A lone histidine sits on a beta strand of our target, the probable molybdenum-pterin-binding protein, among small polar and hydrophobic side chains. The sequence we use may be just one domain of that protein.

Here is the target: MKISARNQLKGKVVSIENGSVNAIVHIDIGGGNVLSSTVSLAAVKELNLEVGKEAYAIIKATSVMVGVE

And here is our starting design, a 94-residue minibinder: SLLIDLDIGDAFIPAGVSPKTRKRIYKKARAKMQEFKDKLNADPDFTAVLEVDPDGEPGLIIVSKNRAKGVAAEREIVAEINKIVAAEIAAANS

Predicted complex (target, then binder):
């Protein structure tokens, strides 16, 4: 099985906002930075996501942008 | 800061949506995301970038220096995209 190159950022779930269609999950990755991921409601259940749980933000390498200043 | 990456993928578009309907969703979501990008970039607390991948899938990337404003913006954008998806699915079924 092959998977594309990915960046994996270890963090902690700090909020989960379940909507009617999807959920917004915030992951604190340290350094004062929080990443946001919108996931299916099924993913919240399947991964047993809850506030305080260790989780990884997984980001396609090609989606990482570089900004300065 | 709050880093938001909103890609129009499986969290927004249900399984079984036709390629034609998916393309219409992408087009309308892109237009709405452009509106949000312009609005957010007028506010110094935000930097917003709109990307489109080779398949036409739009993604809105937002950096917010203000957590509360960022959360509010994220909620509004997700709600608007979900409305577009629902409307296009309904139109395809009529």
């Amino acid at each position: 099985m092959k998977i594309s190159a990915r960046n994996q950022l270890k963090g902690k779930v700090v909020s989960i906002e379940n909507g009617s269609v999807n959920a917004i999950v915030h992951i604190d990755i340290g350094g004062g930075n929080v990443l946001s991921s919108t996931v299916s409601l099924a993913a919240v259940k399947e991964l047993n996501l809850e506030v305080g749980k260790e989780a990884y933000a997984i980001i396609k390498a090609t989606s990482v942008m570089v900004g300065v200043e | 800061s709050l880093l938001i990456d909103l890609d129009i993928g499986d969290a927004f578009i249900p399984a079984g949506v036709s390629p034609k309907t998916r393309k219409r969703i992408y087009k309308k979501a892109r237009a709405k995301m452009q509106e949000f990008k312009d609005k957010l970039n007028a506010d110094p607390d935000f930097t917003a970038v709109l990307e489109v991948d080779p398949d036409g899938e739009p993604g809105l990337i937002i950096v917010s220096k203000n957590r509360a404003k960022g959360v509010a913006a994220e909620r509004e954008i997700v709600a608007e995209i979900n409305k577009i998806v629902a409307a296009e699915i309904a139109a395809a079924n009529s």

Nothing here is measured at the bench: the structures, and every change in binding, are computed. At the outset, the model cannot place the binder on the target with confidence. We build each variant on the working design, the best one so far, and compare the two.

## Position 74

We begin with E74L, in the binder's second helix, and the predicted effect is negative. A carboxylate gives way to a hydrophobic side chain, but neither version has a reliable pose, so contacts cannot tell us why. We keep the starting design.

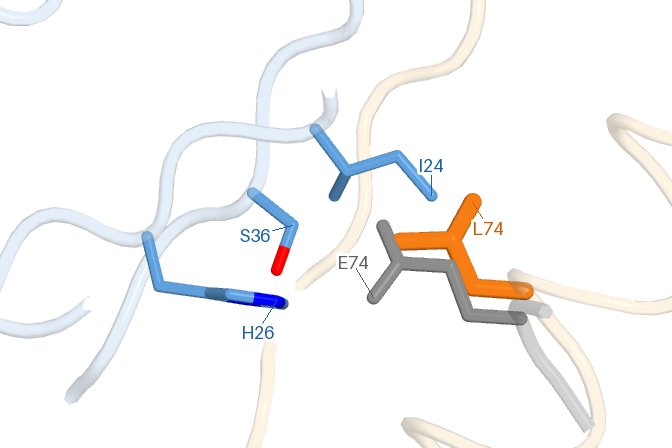
E74L is shown near Ile24, His26 and Ser36, with the old side chain in gray, the new one in orange and target residues in blue. These views use one predicted model apiece and draw its polar contacts as dashes; the text goes by what most predictions agree on, which may be fewer bonds.

## Position 5

D5F, in the binder's first strand, is computed to be favorable. A confident pose now appears, with Phe5 resting against the target's Leu35 and Ile59 and its backbone hydrogen-bonded to that of Ser36. An aromatic ring plausibly suits this hydrophobic patch better than a charge that is costly to bury. This becomes the working design.

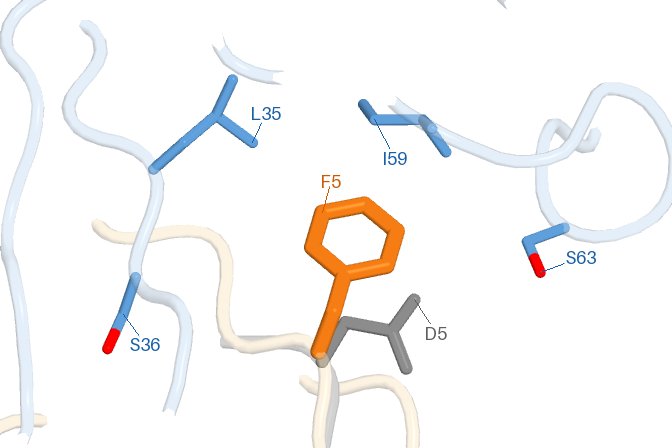
Here is D5F with the target's Leu35, Ser36, Ile59 and Ser63.

## Position 61

I61N, in the third strand, is predicted to be harmless, though no improvement. Ile61 lies against the target's Ser63 and Met65, whereas asparagine only grazes Ser63, and the binder's Leu3 loses touch with the target's Asn33. Those contacts seem dispensable here, but we retain isoleucine.

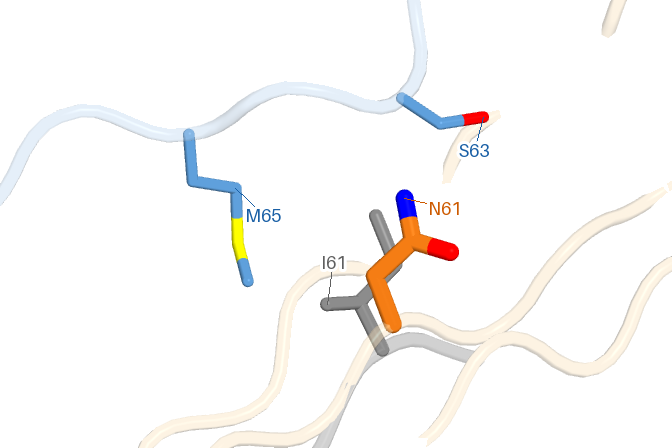
I61N appears beside the target's Ser63 and Met65.

## Positions 2 and 5

With L2P+F5V, both in the first strand, we expect a much weaker binder. No reliable pose survives. Leu2 had been leaning on the target's His26 and Val34, and Phe5 on Leu35 and Ile59. Proline may disrupt the strand, and valine may be too short for the patch; either could be responsible.

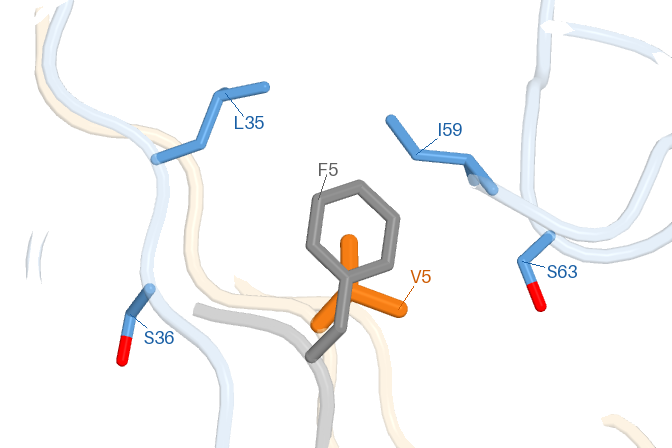
F5V is drawn with the target's Leu35, Ser36, Ile59 and Ser63.

## Positions 11, 74 and 75

A11Y+E74A+R75E underperforms badly in silico, and the pose becomes uncertain. In the working design, loop residue Ala11 nestles against the target's Thr38 and Val39, with a backbone hydrogen bond to Asn22. On the second helix, Glu74 hydrogen-bonds to the target's His26 and Ser36, while Arg75 forms a salt bridge with Glu17. Crowding, lost hydrogen bonds and charge repulsion are all possible causes.

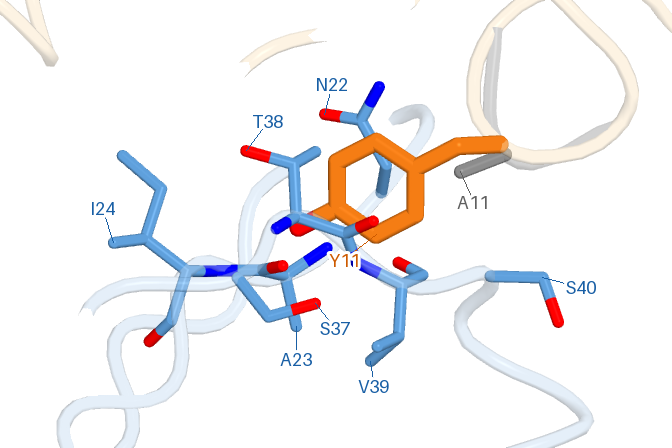
A11Y is laid onto the earlier design's pose, among target residues including Asn22, Thr38 and Val39.

## Positions 12, 67 and 78

F12H+R67L+V78A is computed to be strongly unfavorable. Again the binder cannot be placed confidently. Before, Phe12 in the loop met the target's Thr38, while Arg67 and Val78 on the second helix covered Val34 and Ile24, respectively. Lost packing is a reasonable guess, but we cannot single out a substitution.

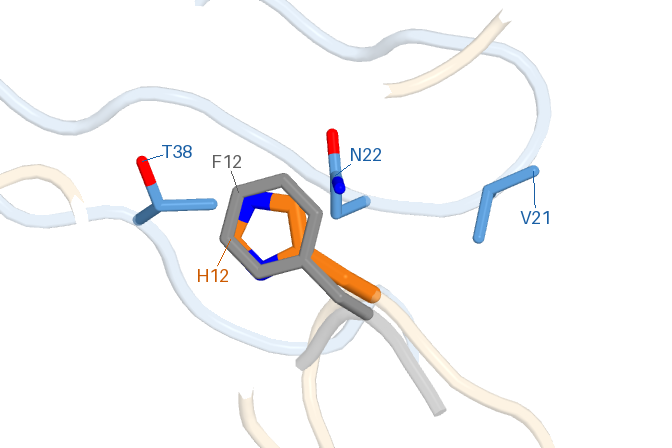
F12H is shown with the target's Val21, Asn22 and Thr38.

## Positions 3, 7 and 54

For L3I+D7E+P54K, the predicted effect is positive. In the first strand, Ile3 preserves backbone pairing with the target's Val34 and Ser36 and packing against Leu35, but lets go of Asn33; Phe5 slips off Leu35. Glu7 keeps the salt bridge to the target's Lys60 and adds a hydrogen bond to Ser63, perhaps through its longer reach. Loop position 54 makes no lasting contact either way. All three carry forward and share the credit.

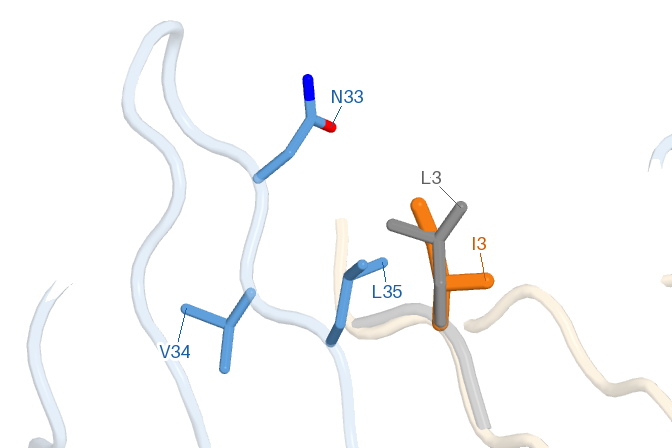
L3I sits beside the target's Asn33, Val34 and Leu35.

## Positions 7 and 12

E7P+F12Y is predicted to be harmful. Proline in the first strand gives up the links to the target's Lys60 and Ser63, and the binder's Ile61 also leaves Ser63. In the loop, tyrosine meets Thr38 just as phenylalanine does. That points toward position 7, without isolating it.

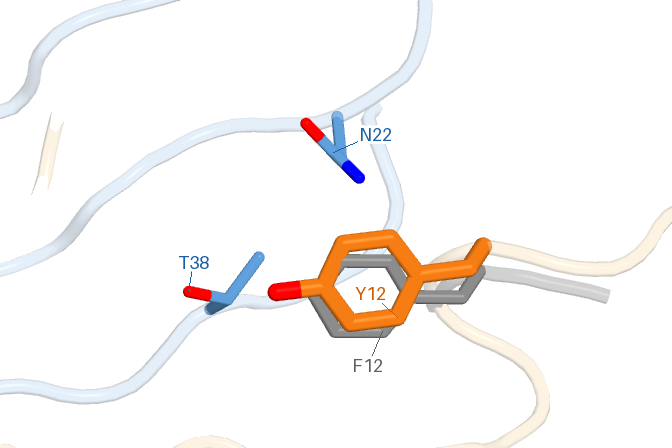
Here is F12Y with the target's Asn22 and Thr38.

## Positions 5 and 75

The predicted effect of F5H+R75N is sharply negative. His5 maintains the strand's backbone bond to the target's Ser36 but loses Ile59, and Asn75 on the helix cannot form the salt bridge with Glu17. The binder's Glu7 also loses its bridge to Lys60, and Ile61 its contact with Ser63. Backbone pairing alone appears insufficient.

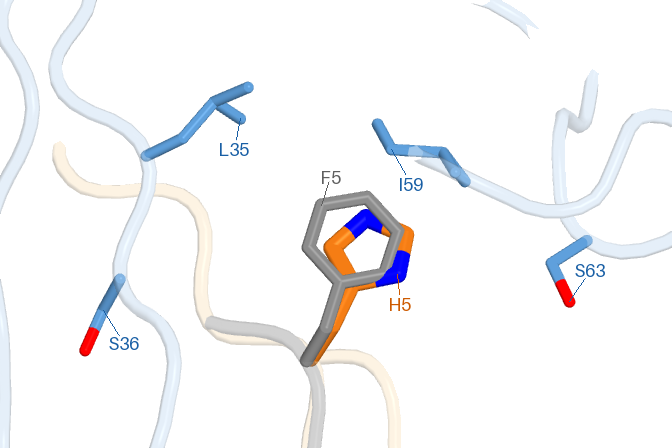
F5H is drawn against the target's Leu35, Ser36, Ile59 and Ser63.

## Positions 7, 75 and 82

E7Q+R75L+N82L underperforms the working design in silico. Gln7 holds neither Lys60 nor Ser63 of the target, and Leu75 merely brushes Glu17 and Ile24. Farther along the second helix, Leu82 still touches Val21 but lacks asparagine's hydrogen bond to Asn22. Each substitution removes a polar interaction, and any of them may matter.

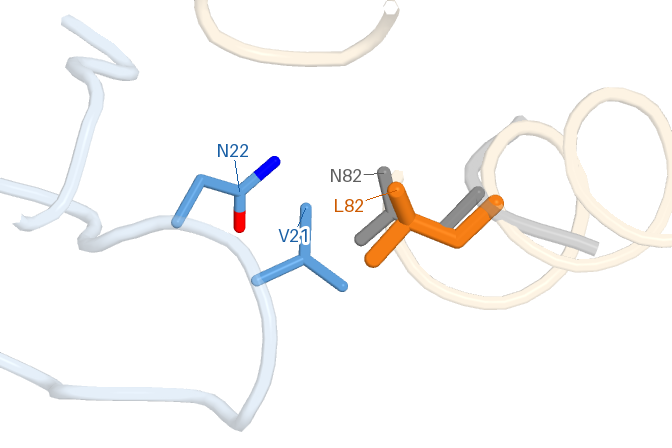
N82L appears next to the target's Val21 and Asn22.

## Position 74 with serine

E74S is expected to give a weaker binder. Glutamate lies across the target's Ile24 and hydrogen-bonds to His26 and Ser36; serine loses those bonds and scarcely reaches Ile24. The binder's Glu7 also releases Ser63. A short polar group apparently cannot span the gap from this helix.

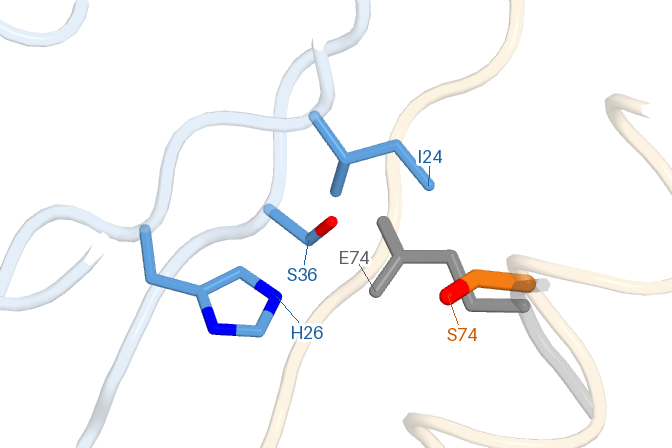
E74S is shown with the target's Ile24, His26 and Ser36.

## Positions 3 and 5

I3E+F5M, in the first strand, is predicted to be very harmful. Glu3 retains its backbone pairing and still meets the target's Leu35, although this puts a charge beside a hydrophobic residue. Met5 reaches Ile59 but loses the backbone bond to Ser36. A new hydrogen bond from the binder's Ser1 to the target's Asn33 does not compensate.

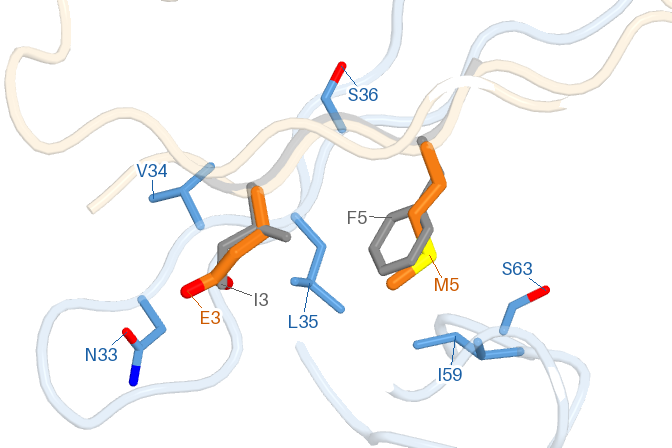
I3E+F5M is drawn with the target's Asn33 through Ser36, Ile59 and Ser63.

## Position 74 with glutamine

E74Q is computed to be unfavorable. Glutamine preserves the contact with the target's Ile24 and the hydrogen bond to Ser36, but the bond to His26 disappears, as does Glu7's bond to Ser63. Since leucine and serine also fall short, we can infer that this position needs the carboxylate as well as the length.

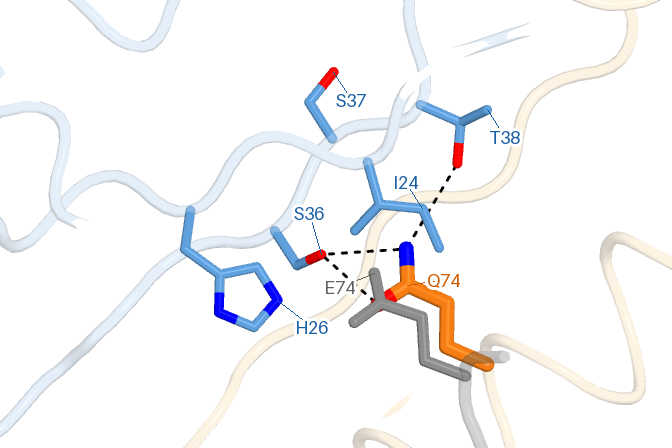
E74Q sits near the target's Ile24, His26, Ser36, Ser37 and Thr38.

## Positions 8 and 49

I8V+V49S outperforms the working design in silico. Loop position 8 has no persistent target contact before or after, and position 49, in the second strand, touches the target's Met65 as either valine or serine. The contacts do not explain the gain. We carry both forward.

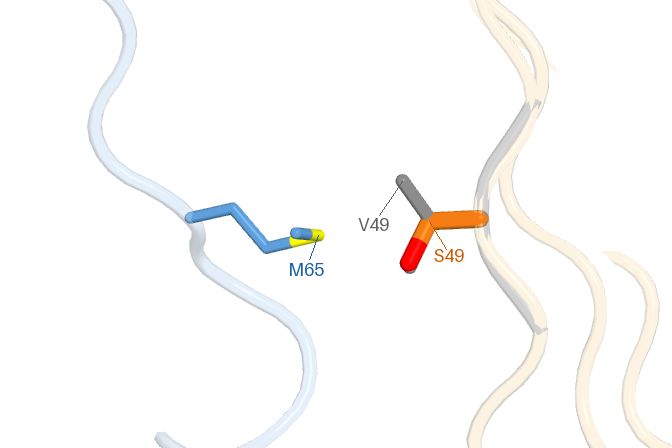
V49S is shown beside the target's Met65.

## Positions 6 and 78

For L6R+V78S, the predicted effect is strongly negative. In the first strand, Leu6 only skims the target's Thr38, whereas arginine packs there and hydrogen-bonds to Ser36 and Thr38. But Ser78 all but loses Ile24, and along the same helix Arg75 stops packing against Glu17 and Asn82 loses its bond to Asn22. The new bonds may come at the cost of seating the helix.

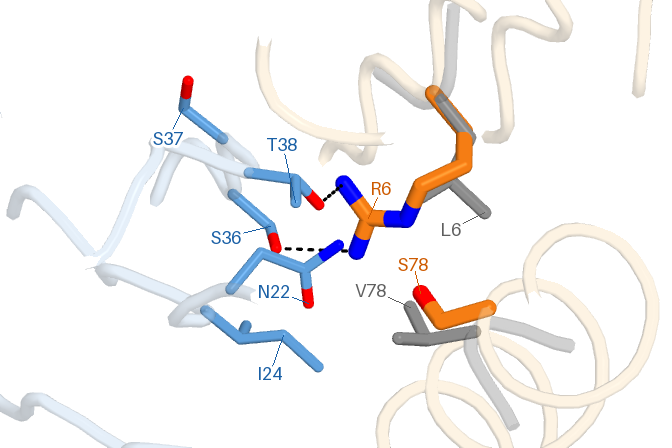
L6R+V78S appears with the target's Asn22, Ile24, Ser36, Ser37 and Thr38.

## Positions 53 and 61

D53F+I61N is predicted to be helpful. In the second strand, Asp53 has no stable partner, but phenylalanine lies against the target's Lys60, presumably along its hydrocarbon stem. Asn61 keeps Ser63 and gives up Met65. The binder's Glu7 now packs against Lys60 too, and Glu51 gains hydrogen bonds to the target's Thr62 and Ser63. I61N alone made little difference earlier, which hints at Phe53, but the background has changed. Both join the working design.

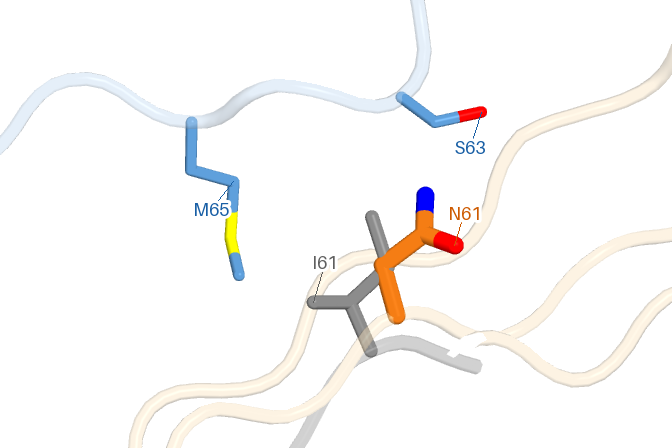
I61N is drawn with the target's Ser63 and Met65.

## Positions 2 and 11

L2F+A11M is expected to be a far weaker binder. The model no longer settles on a pose. Leu2 had fitted against the target's His26 and Val34, and Ala11 against Thr38 and Val39. Both replacements are larger, so crowding is plausible at either spot, and we keep neither.

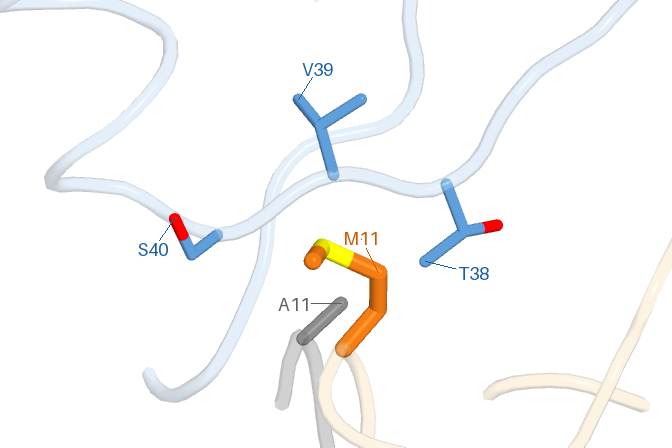
A11M is shown with the target's Thr38, Val39 and Ser40.

## What the target asks of a binder

The best design overall carries L3I+D5F+D7E+I8V+V49S+D53F+P54K+I61N. It far outperforms the start in silico, with a confidently predicted interface.

Here is its sequence: SLIIFLEVGDAFIPAGVSPKTRKRIYKKARAKMQEFKDKLNADPDFTASLEVFKDGEPGLNIVSKNRAKGVAAEREIVAEINKIVAAEIAAANS

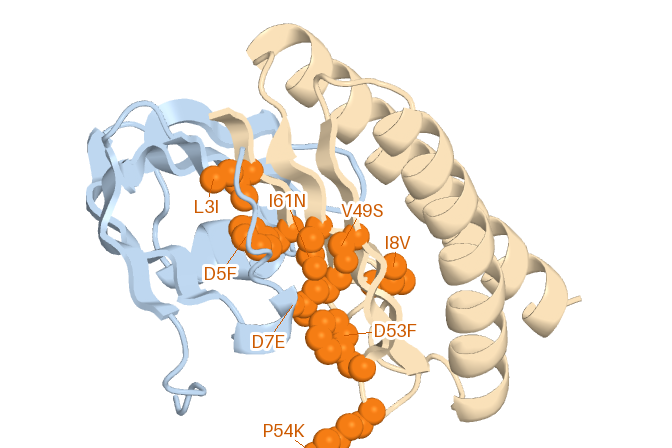
The whole final complex has the target in pale blue, the binder in pale orange and the side chains that differ from the start as orange spheres.

The predictions favor a binder whose first strand pairs, backbone to backbone, with the target's Gly32, Val34 and Ser36. On that strand they favor leucine at 2, isoleucine at 3 and, most clearly, phenylalanine at 5, against the target's Leu35 and Ile59. The following loop does best with a small Ala11 and an aromatic Phe12 by the target's Thr38.

On the second helix, the best-supported choice is glutamate at 74, facing the target's His26 and Ser36. Around it, the favored design has Arg75 opposite Glu17, hydrophobic Val78 on Ile24, and Asn82 bonding to Asn22. Across the interface, the binder's Glu7 and Phe53 engage the target's Lys60, while Glu51 bonds to Thr62 and Ser63. Most of these preferences come from combined substitutions, so we hold them more loosely.

The predictions argue against proline in the pairing strand, bulk at position 11, smaller residues at 78, and giving up the ring of Phe5 or the charges at 7, 74 and 75. Positions 49 and 61 appear more forgiving, and both accept small polar side chains.